Q: The target is an EVE domain-containing protein from Actinoplanes.

Target sequence: MAHWLFQHNPARGHCGDGDWTIRRYRDRIAAGDEVALWHSGPAGGVVAMGAIVSDPHEIPGGTAVGLRFDRWHGISRAELRFDTRFRDALILRMPAGGNPFPLEPGHWRALAERL

Starting minibinder: NKMTKEEIFKSFSPKAKKAVAKLYKAIKKGASQEEGQKRIDEIFQVLLKEAQENPKKLPLKLAIAQLAAVLEAYDSGDYKQLEKVYKEVEEEEQ

In silico complex, binder last:
Amino acid sequence: MAHWLFQHNPARGHCGDGDWTIRRYRDRIAAGDEVALWHSGPAGGVVAMGAIVSDPHEIPGGTAVGLRFDRWHGISRAELRFDTRFRDALILRMPAGGNPFPLEPGHWRALAERL
Amino acid sequence: NKMTKEEIFKSFSPKAKKAVAKLYKAIKKGASQEEGQKRIDEIFQVLLKEAQENPKKLPLKLAIAQLAAVLEAYDSGDYKQLEKVYKEVEEEEQ
């Protein structure tokens, strides 16, 4: 079971459950993996956690996976920057990389222990 | 007991206030988003060092609140508290 983070800019409207396009890792991401939702911007951070509910599949916008978020709990970007288990996460170092961002087990534990 | 925004901004150390003042100065000059993020990074590094070196004086929860308040001010465009810090720093340097 792998762990992933999907980034969304809330200024562009709401995104939640449903199909999300992916730009990479189509041969690694799978149904049953766990996912965190990240809102971009200085005031952002993790806003939800949930699961990947489909394997990669084609939609009009490209390759996608189904996401379902079942825990809505904010963990600010500021807090996560100070967490030694999370501050090397790719979302903080290279936010321009496109969805999804892989999470190491330590990154995921930092999020999960705050629930 | 949540601190107010004003209380958080008053709680910066002198060194952190100087870093915050540089952010406001960059904003006044019309700095790019890249320059703004660089100034925010500088504030973060000061807070991290202070929290690491003197956790009784700057508890981690307060350092997090300080950074969050700067980020909120920058993102929202409500610069009132940044301006107050900037003016305080400028008056002390005269």

A: Every structure and binding outcome here is a prediction, with no experimental measurement behind it.

Q: Is the binder replacement Leu48→Lys a good idea or a bad idea for binding?

A: A bad idea; predicted binding drops relative to the starting design, our reference. Leu48, in the binder's third helix, rests against the target's Phe82. The lysine mutant has no reliable docked structure, but a charged side chain is probably a poor substitute for leucine beside that nonpolar ring.

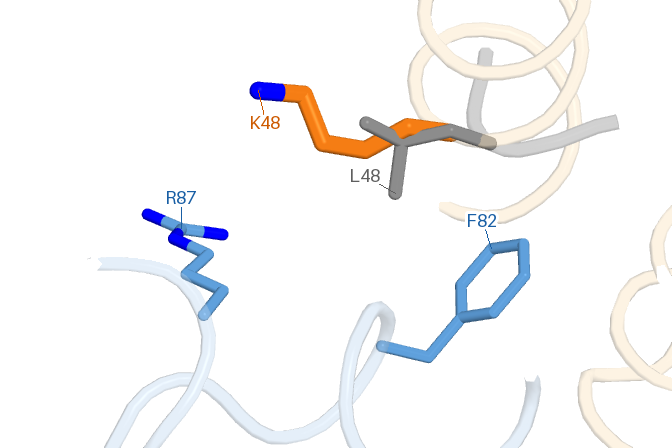
Leu48→Lys near target Phe82 and Arg87, with the old side chain gray, the new one orange and target residues blue. Dashes in these pictures mark polar contacts in a single prediction; the text counts only contacts that most of the models share.

Q: True or false: with Leu48→Phe, the binder no longer binds as well as the reference.

A: True, it is predicted to bind less well, and its placement is again uncertain. Phenylalanine is nonpolar but bulkier and stiffer than leucine. Together with the lysine result, this suggests that the spot beside target Phe82 needs the right shape as well as a greasy surface.

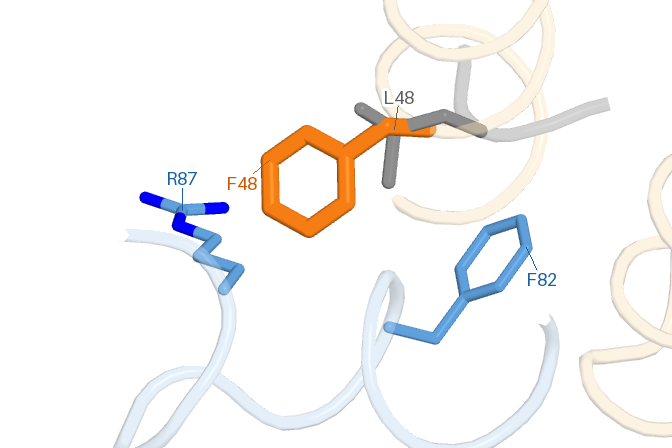
Leu48→Phe beside target Phe82 and Arg87.

Q: Does Leu71→Gly give better affinity than the reference has?

A: Yes, far better predicted affinity, and this mutant becomes the reference. Leu71, in the fourth helix, lay against target Ala78, whereas glycine only grazes the target's loop at Pro42 and Ala43. The new contacts form elsewhere: binder Ile40 and Tyr74 settle onto Pro42, and binder Asp75 hydrogen-bonds to the backbone of Ala43. Removing the side chain plausibly makes room for that loop to nestle closer.

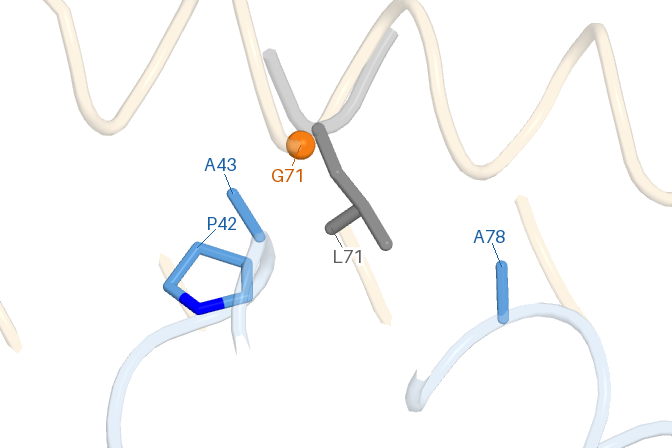
Leu71→Gly with target Pro42, Ala43 and Ala78.

Q: Choose one label for Asp75→Ser: beneficial, detrimental or neutral.

A: Neutral, by prediction, so the reference stands. Binder Asp75 lies along target Gly41, Pro42 and Ala43 and makes that backbone hydrogen bond. The smaller serine loses the bond and just brushes Pro42 and Ala43, so the bond appears dispensable.

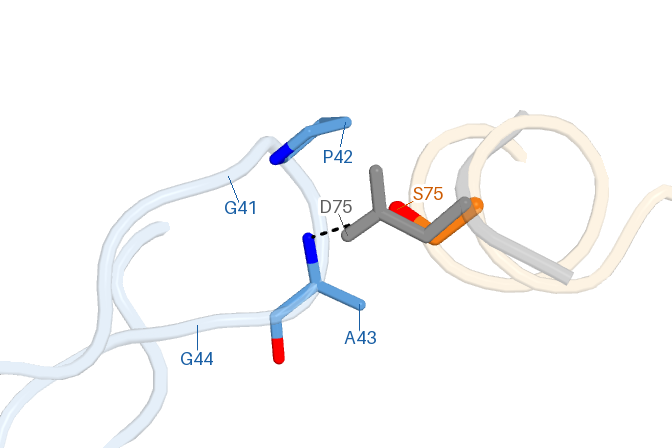
Asp75→Ser beside the target loop from Gly41 to Gly44.

Q: Gln37→Met together with Asp75→Ser: good idea or bad?

A: Good; predicted affinity rises, and both replacements enter the reference. Gln37, in the third helix, only skimmed target Gly41, Pro42 and Arg77. Methionine presses against Pro42, a flexible nonpolar chain suited to proline's ring, while binder Leu48 gains contact with target Arg87. Ser75 again touches the loop lightly. Since it was neutral alone, Met37 is the likely source of the gain.

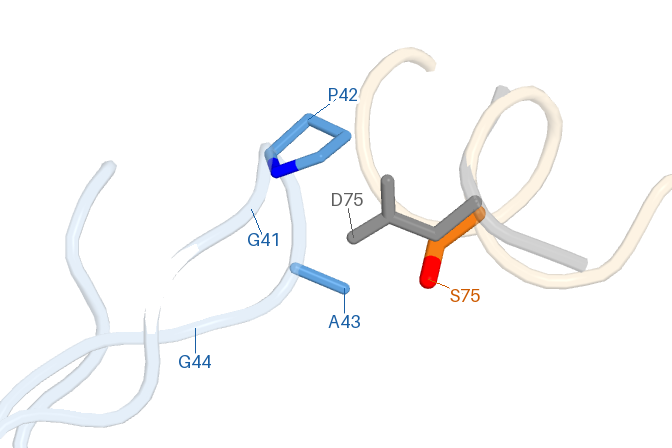
Asp75→Ser with target Gly41, Pro42, Ala43 and Gly44.

Q: True or false: with Gln45→Glu and Gln81→Leu, the binder falls short of the reference.

A: False; it is predicted to bind about as well, and neither replacement is kept. Binder positions 45, in the third helix, and 81, in the fifth, make no lasting target contact before or after. Binder Asp41 gains a salt bridge to target Arg77, with no evident benefit.

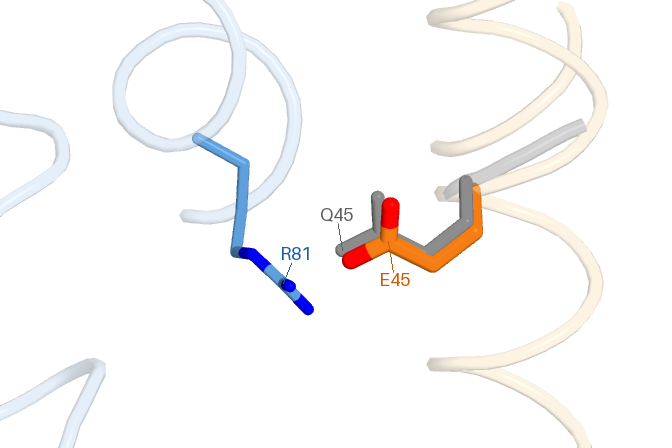
Gln45→Glu near the target's Arg81.

Q: Does Gln45→Glu alone improve affinity over the reference?

A: No, computed affinity is about equal, and the reference is unchanged. Like the glutamine, the glutamate has no stable partner on the target. The bridge from binder Asp41 to target Arg77 appears again, so it does not require Leu81.

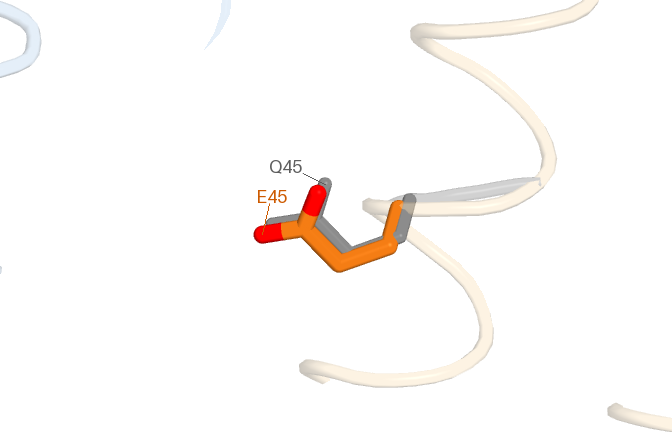
Gln45→Glu, with no target residue close enough to draw.

Q: Which label fits Ile40→Met, Ala63→Lys and Leu67→Ser together: beneficial, detrimental or neutral?

A: Strongly detrimental in the prediction. In the reference, binder Ile40 contacts target Pro42, Ala63 contacts Phe82, and Leu67 covers Ala78 and Phe82. The mutant cannot be placed with confidence. Putting a long charged chain and a small polar one into the fourth helix's nonpolar face probably disrupts the fit around Phe82, though the three replacements cannot be judged separately.

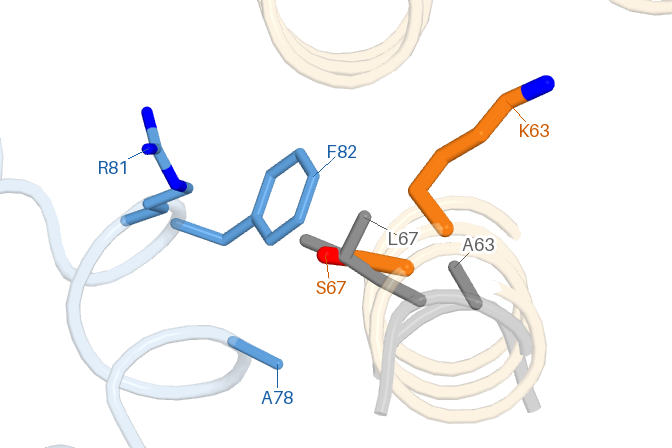
Leu67→Ser and Ala63→Lys with target Ala78, Arg81 and Phe82.

Q: Is pairing Asp41→Asn with Leu60→Phe a good idea for binding?

A: A bad idea; predicted binding drops sharply. Binder Asp41 forms a salt bridge with target Arg81, and Leu60, in the fourth helix, leans on target Phe82. Asparagine lacks the charge for that bridge, and phenylalanine may crowd the target's ring. Either could matter, and no dependable arrangement emerges to show which.

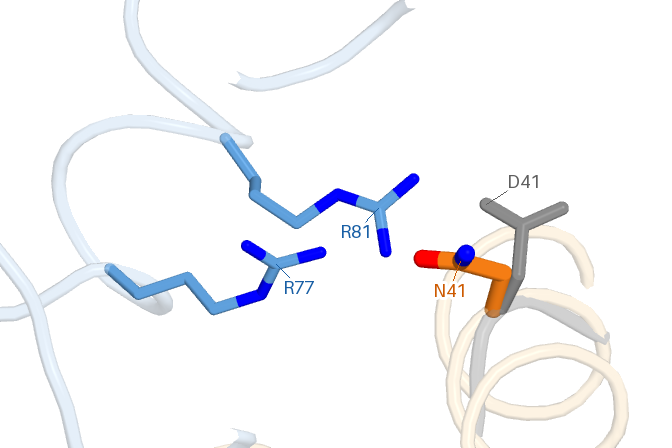
Asp41→Asn near target Arg77 and Arg81, with the mutant laid onto the reference's pose.

Q: True or false: with Gln45→Glu, Ala51→His and Gln52→Glu, the binder binds less well than the reference.

A: False; it is predicted to bind better, and all three carry forward. None of the original residues, all in the third helix, holds a steady target contact, nor do Glu45 and His51. Glu52 comes just within reach of target Arg87, and binder Asp41 again bridges to target Arg77. Added negative charge may suit this arginine-rich surface, but Glu45 and that bridge brought no gain earlier. The contacts do not really explain the improvement.

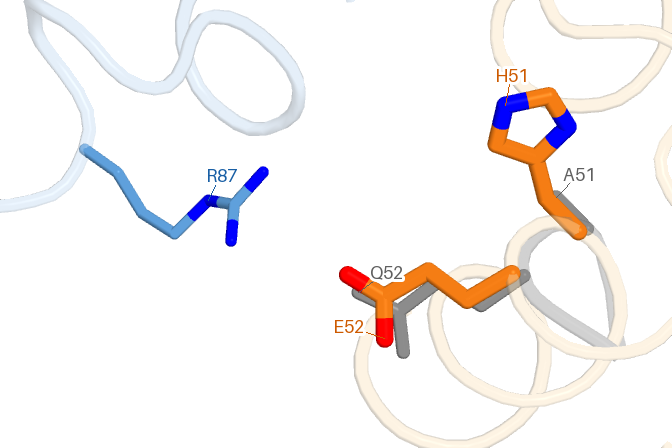
Gln52→Glu and Ala51→His near target Arg87.

Q: Do Met37→Tyr and Phe44→Glu give better affinity than the reference has?

A: No, far poorer predicted affinity. Tyr37 keeps methionine's contacts with target Gly41 and Pro42 but loses Arg77. Binder Phe44 lay against target Arg81 and Phe82; glutamate gives up Phe82 and forms salt bridges with Arg77 and Arg81. Binder Glu45 also pairs with Arg81, while binder Asp41 loses that partner and Tyr74 leaves target Pro42. The new charge pairs apparently cannot make up for the lost packing, although either replacement may be responsible.

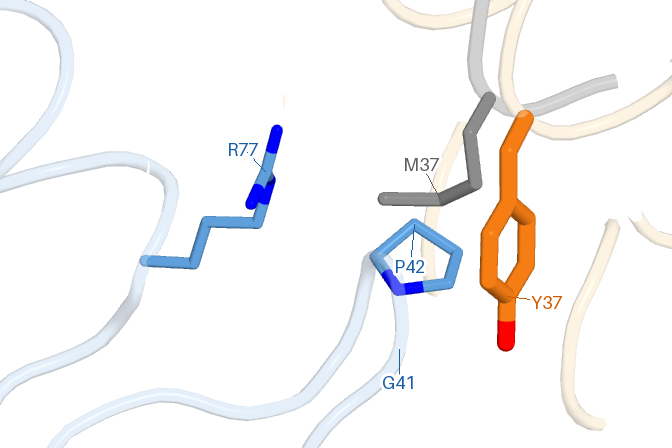
Met37→Tyr with target Gly41, Pro42 and Arg77.

Q: Is Glu92→Asp beneficial, detrimental or neutral?

A: Neutral, as computed, and it is not retained. This position in the binder's fifth helix has no persistent target contact with either residue, and shortening the side chain preserves its charge.

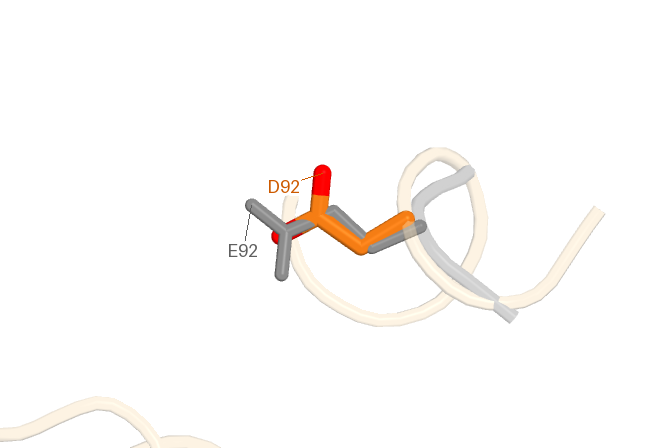
Glu92→Asp, with no target residue near enough to show.

Q: Leu60→Ile plus Ser75→Trp: good or bad for binding?

A: Bad; predicted binding falls steeply. Ile60 still meets target Phe82, as leucine did. Trp75 lies against target Gly41 and Pro42, replacing serine's light touch on the loop, but binder Met37 loses Gly41. The large indole may disturb the loop's seating, or isoleucine's branching may fit the helix poorly. The pair leaves both possibilities open.

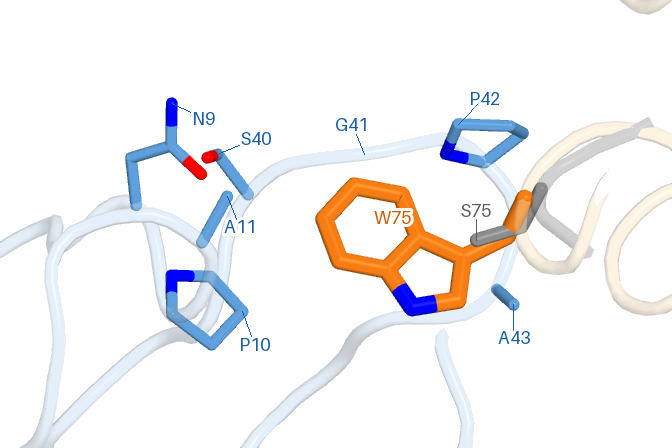
Ser75→Trp with target Asn9 to Ala11 and Ser40 to Ala43.

Q: True or false: Leu47→Val with Glu72→Asp leaves the binder weaker than the reference.

A: True, it is predicted to bind much less well. Binder Leu47 only grazes target Phe82, and Glu72 only grazes target Ala43, so these contacts hardly explain the loss, and the mutant yields no trustworthy complex. Both new residues are shorter and less favorable in helices, which might unsettle the binder's third and fourth helices.

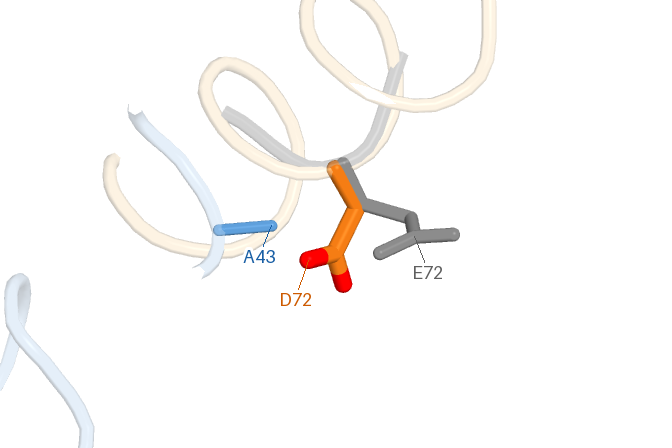
Glu72→Asp near target Ala43, with the mutant superimposed on the reference's pose.

Q: Do Leu48→Lys, Ile64→Phe and Ala68→Gly together raise affinity above the reference's?

A: No, predicted affinity is far poorer, with no convincing docking. Binder Leu48 contacts target Phe82 and Arg87, Ile64 fits against Ala78, Glu79 and Phe82, and Ala68 lightly meets Ala78. Lys48 was already unfavorable alone in the starting design. Phe64 may add crowding and Gly68 may loosen the helix, but their shares are unknown.

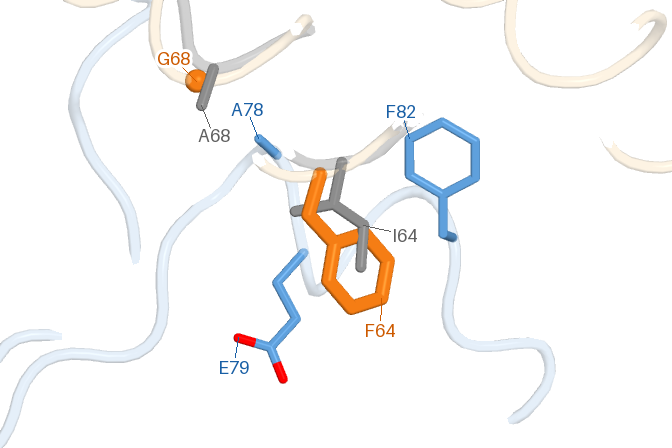
Ile64→Phe and Ala68→Gly with target Ala78, Glu79 and Phe82.

Q: Choose a label for Met37→Lys, Asp41→Tyr and Tyr74→Met: beneficial, detrimental or neutral.

A: Detrimental, with a large predicted loss. Binder Met37 lies on target Gly41, Pro42 and Arg77, Asp41 pairs with Arg77 and Arg81, and Tyr74 rests on Pro42. The mutant's position on the target is unresolved. It removes an acid, brings a positive charge near the arginines and takes an aromatic ring from the proline, any of which could contribute.

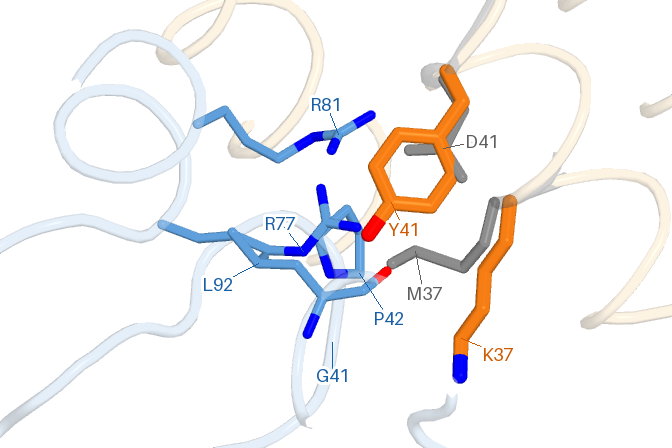
Asp41→Tyr and Met37→Lys, laid onto the reference's pose, with target Gly41, Pro42, Arg77, Arg81 and Leu92.

Q: Which design comes out best overall?

A: The current reference, carrying Gln37→Met, Gln45→Glu, Ala51→His, Gln52→Glu, Leu71→Gly and Asp75→Ser. It is predicted to bind far better than the starting design, and its interface is modelled with confidence.

Final sequence: NKMTKEEIFKSFSPKAKKAVAKLYKAIKKGASQEEGMKRIDEIFEVLLKEHEENPKKLPLKLAIAQLAAVGEAYSSGDYKQLEKVYKEVEEEEQ

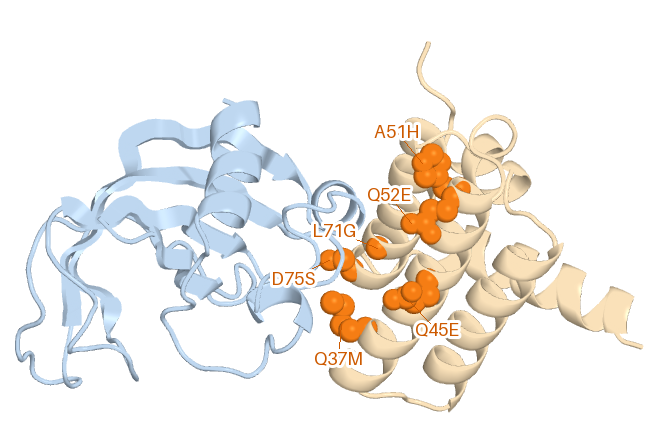
The final complex, with the target pale blue, the binder pale orange and side chains that differ from the start as orange spheres.

Q: What does this target want from a binder?

A: The predictions favor a fitted nonpolar surface around target Phe82 and neighboring Ala78, supplied by binder Phe44, Leu48, Leu60, Ala63, Ile64 and Leu67. Leucine at 48 does better than either lysine or phenylalanine. Evidence for the others comes from combined replacements, but it argues against adding charge or bulk to this patch.

At the target's Pro42 loop, the predictions favor packing from binder Met37, Ile40 and Tyr74, with glycine at 71 apparently leaving the necessary room. Aspartate and serine both serve at binder position 75, while the mutant containing tryptophan there fares poorly.

They also favor an acid at binder position 41, facing target Arg77 and Arg81. Glu45, His51 and Glu52 help as a group, for unclear reasons. Avoid trading nonpolar packing for extra salt bridges, and do not assume that conservative replacements at lightly touching positions are harmless.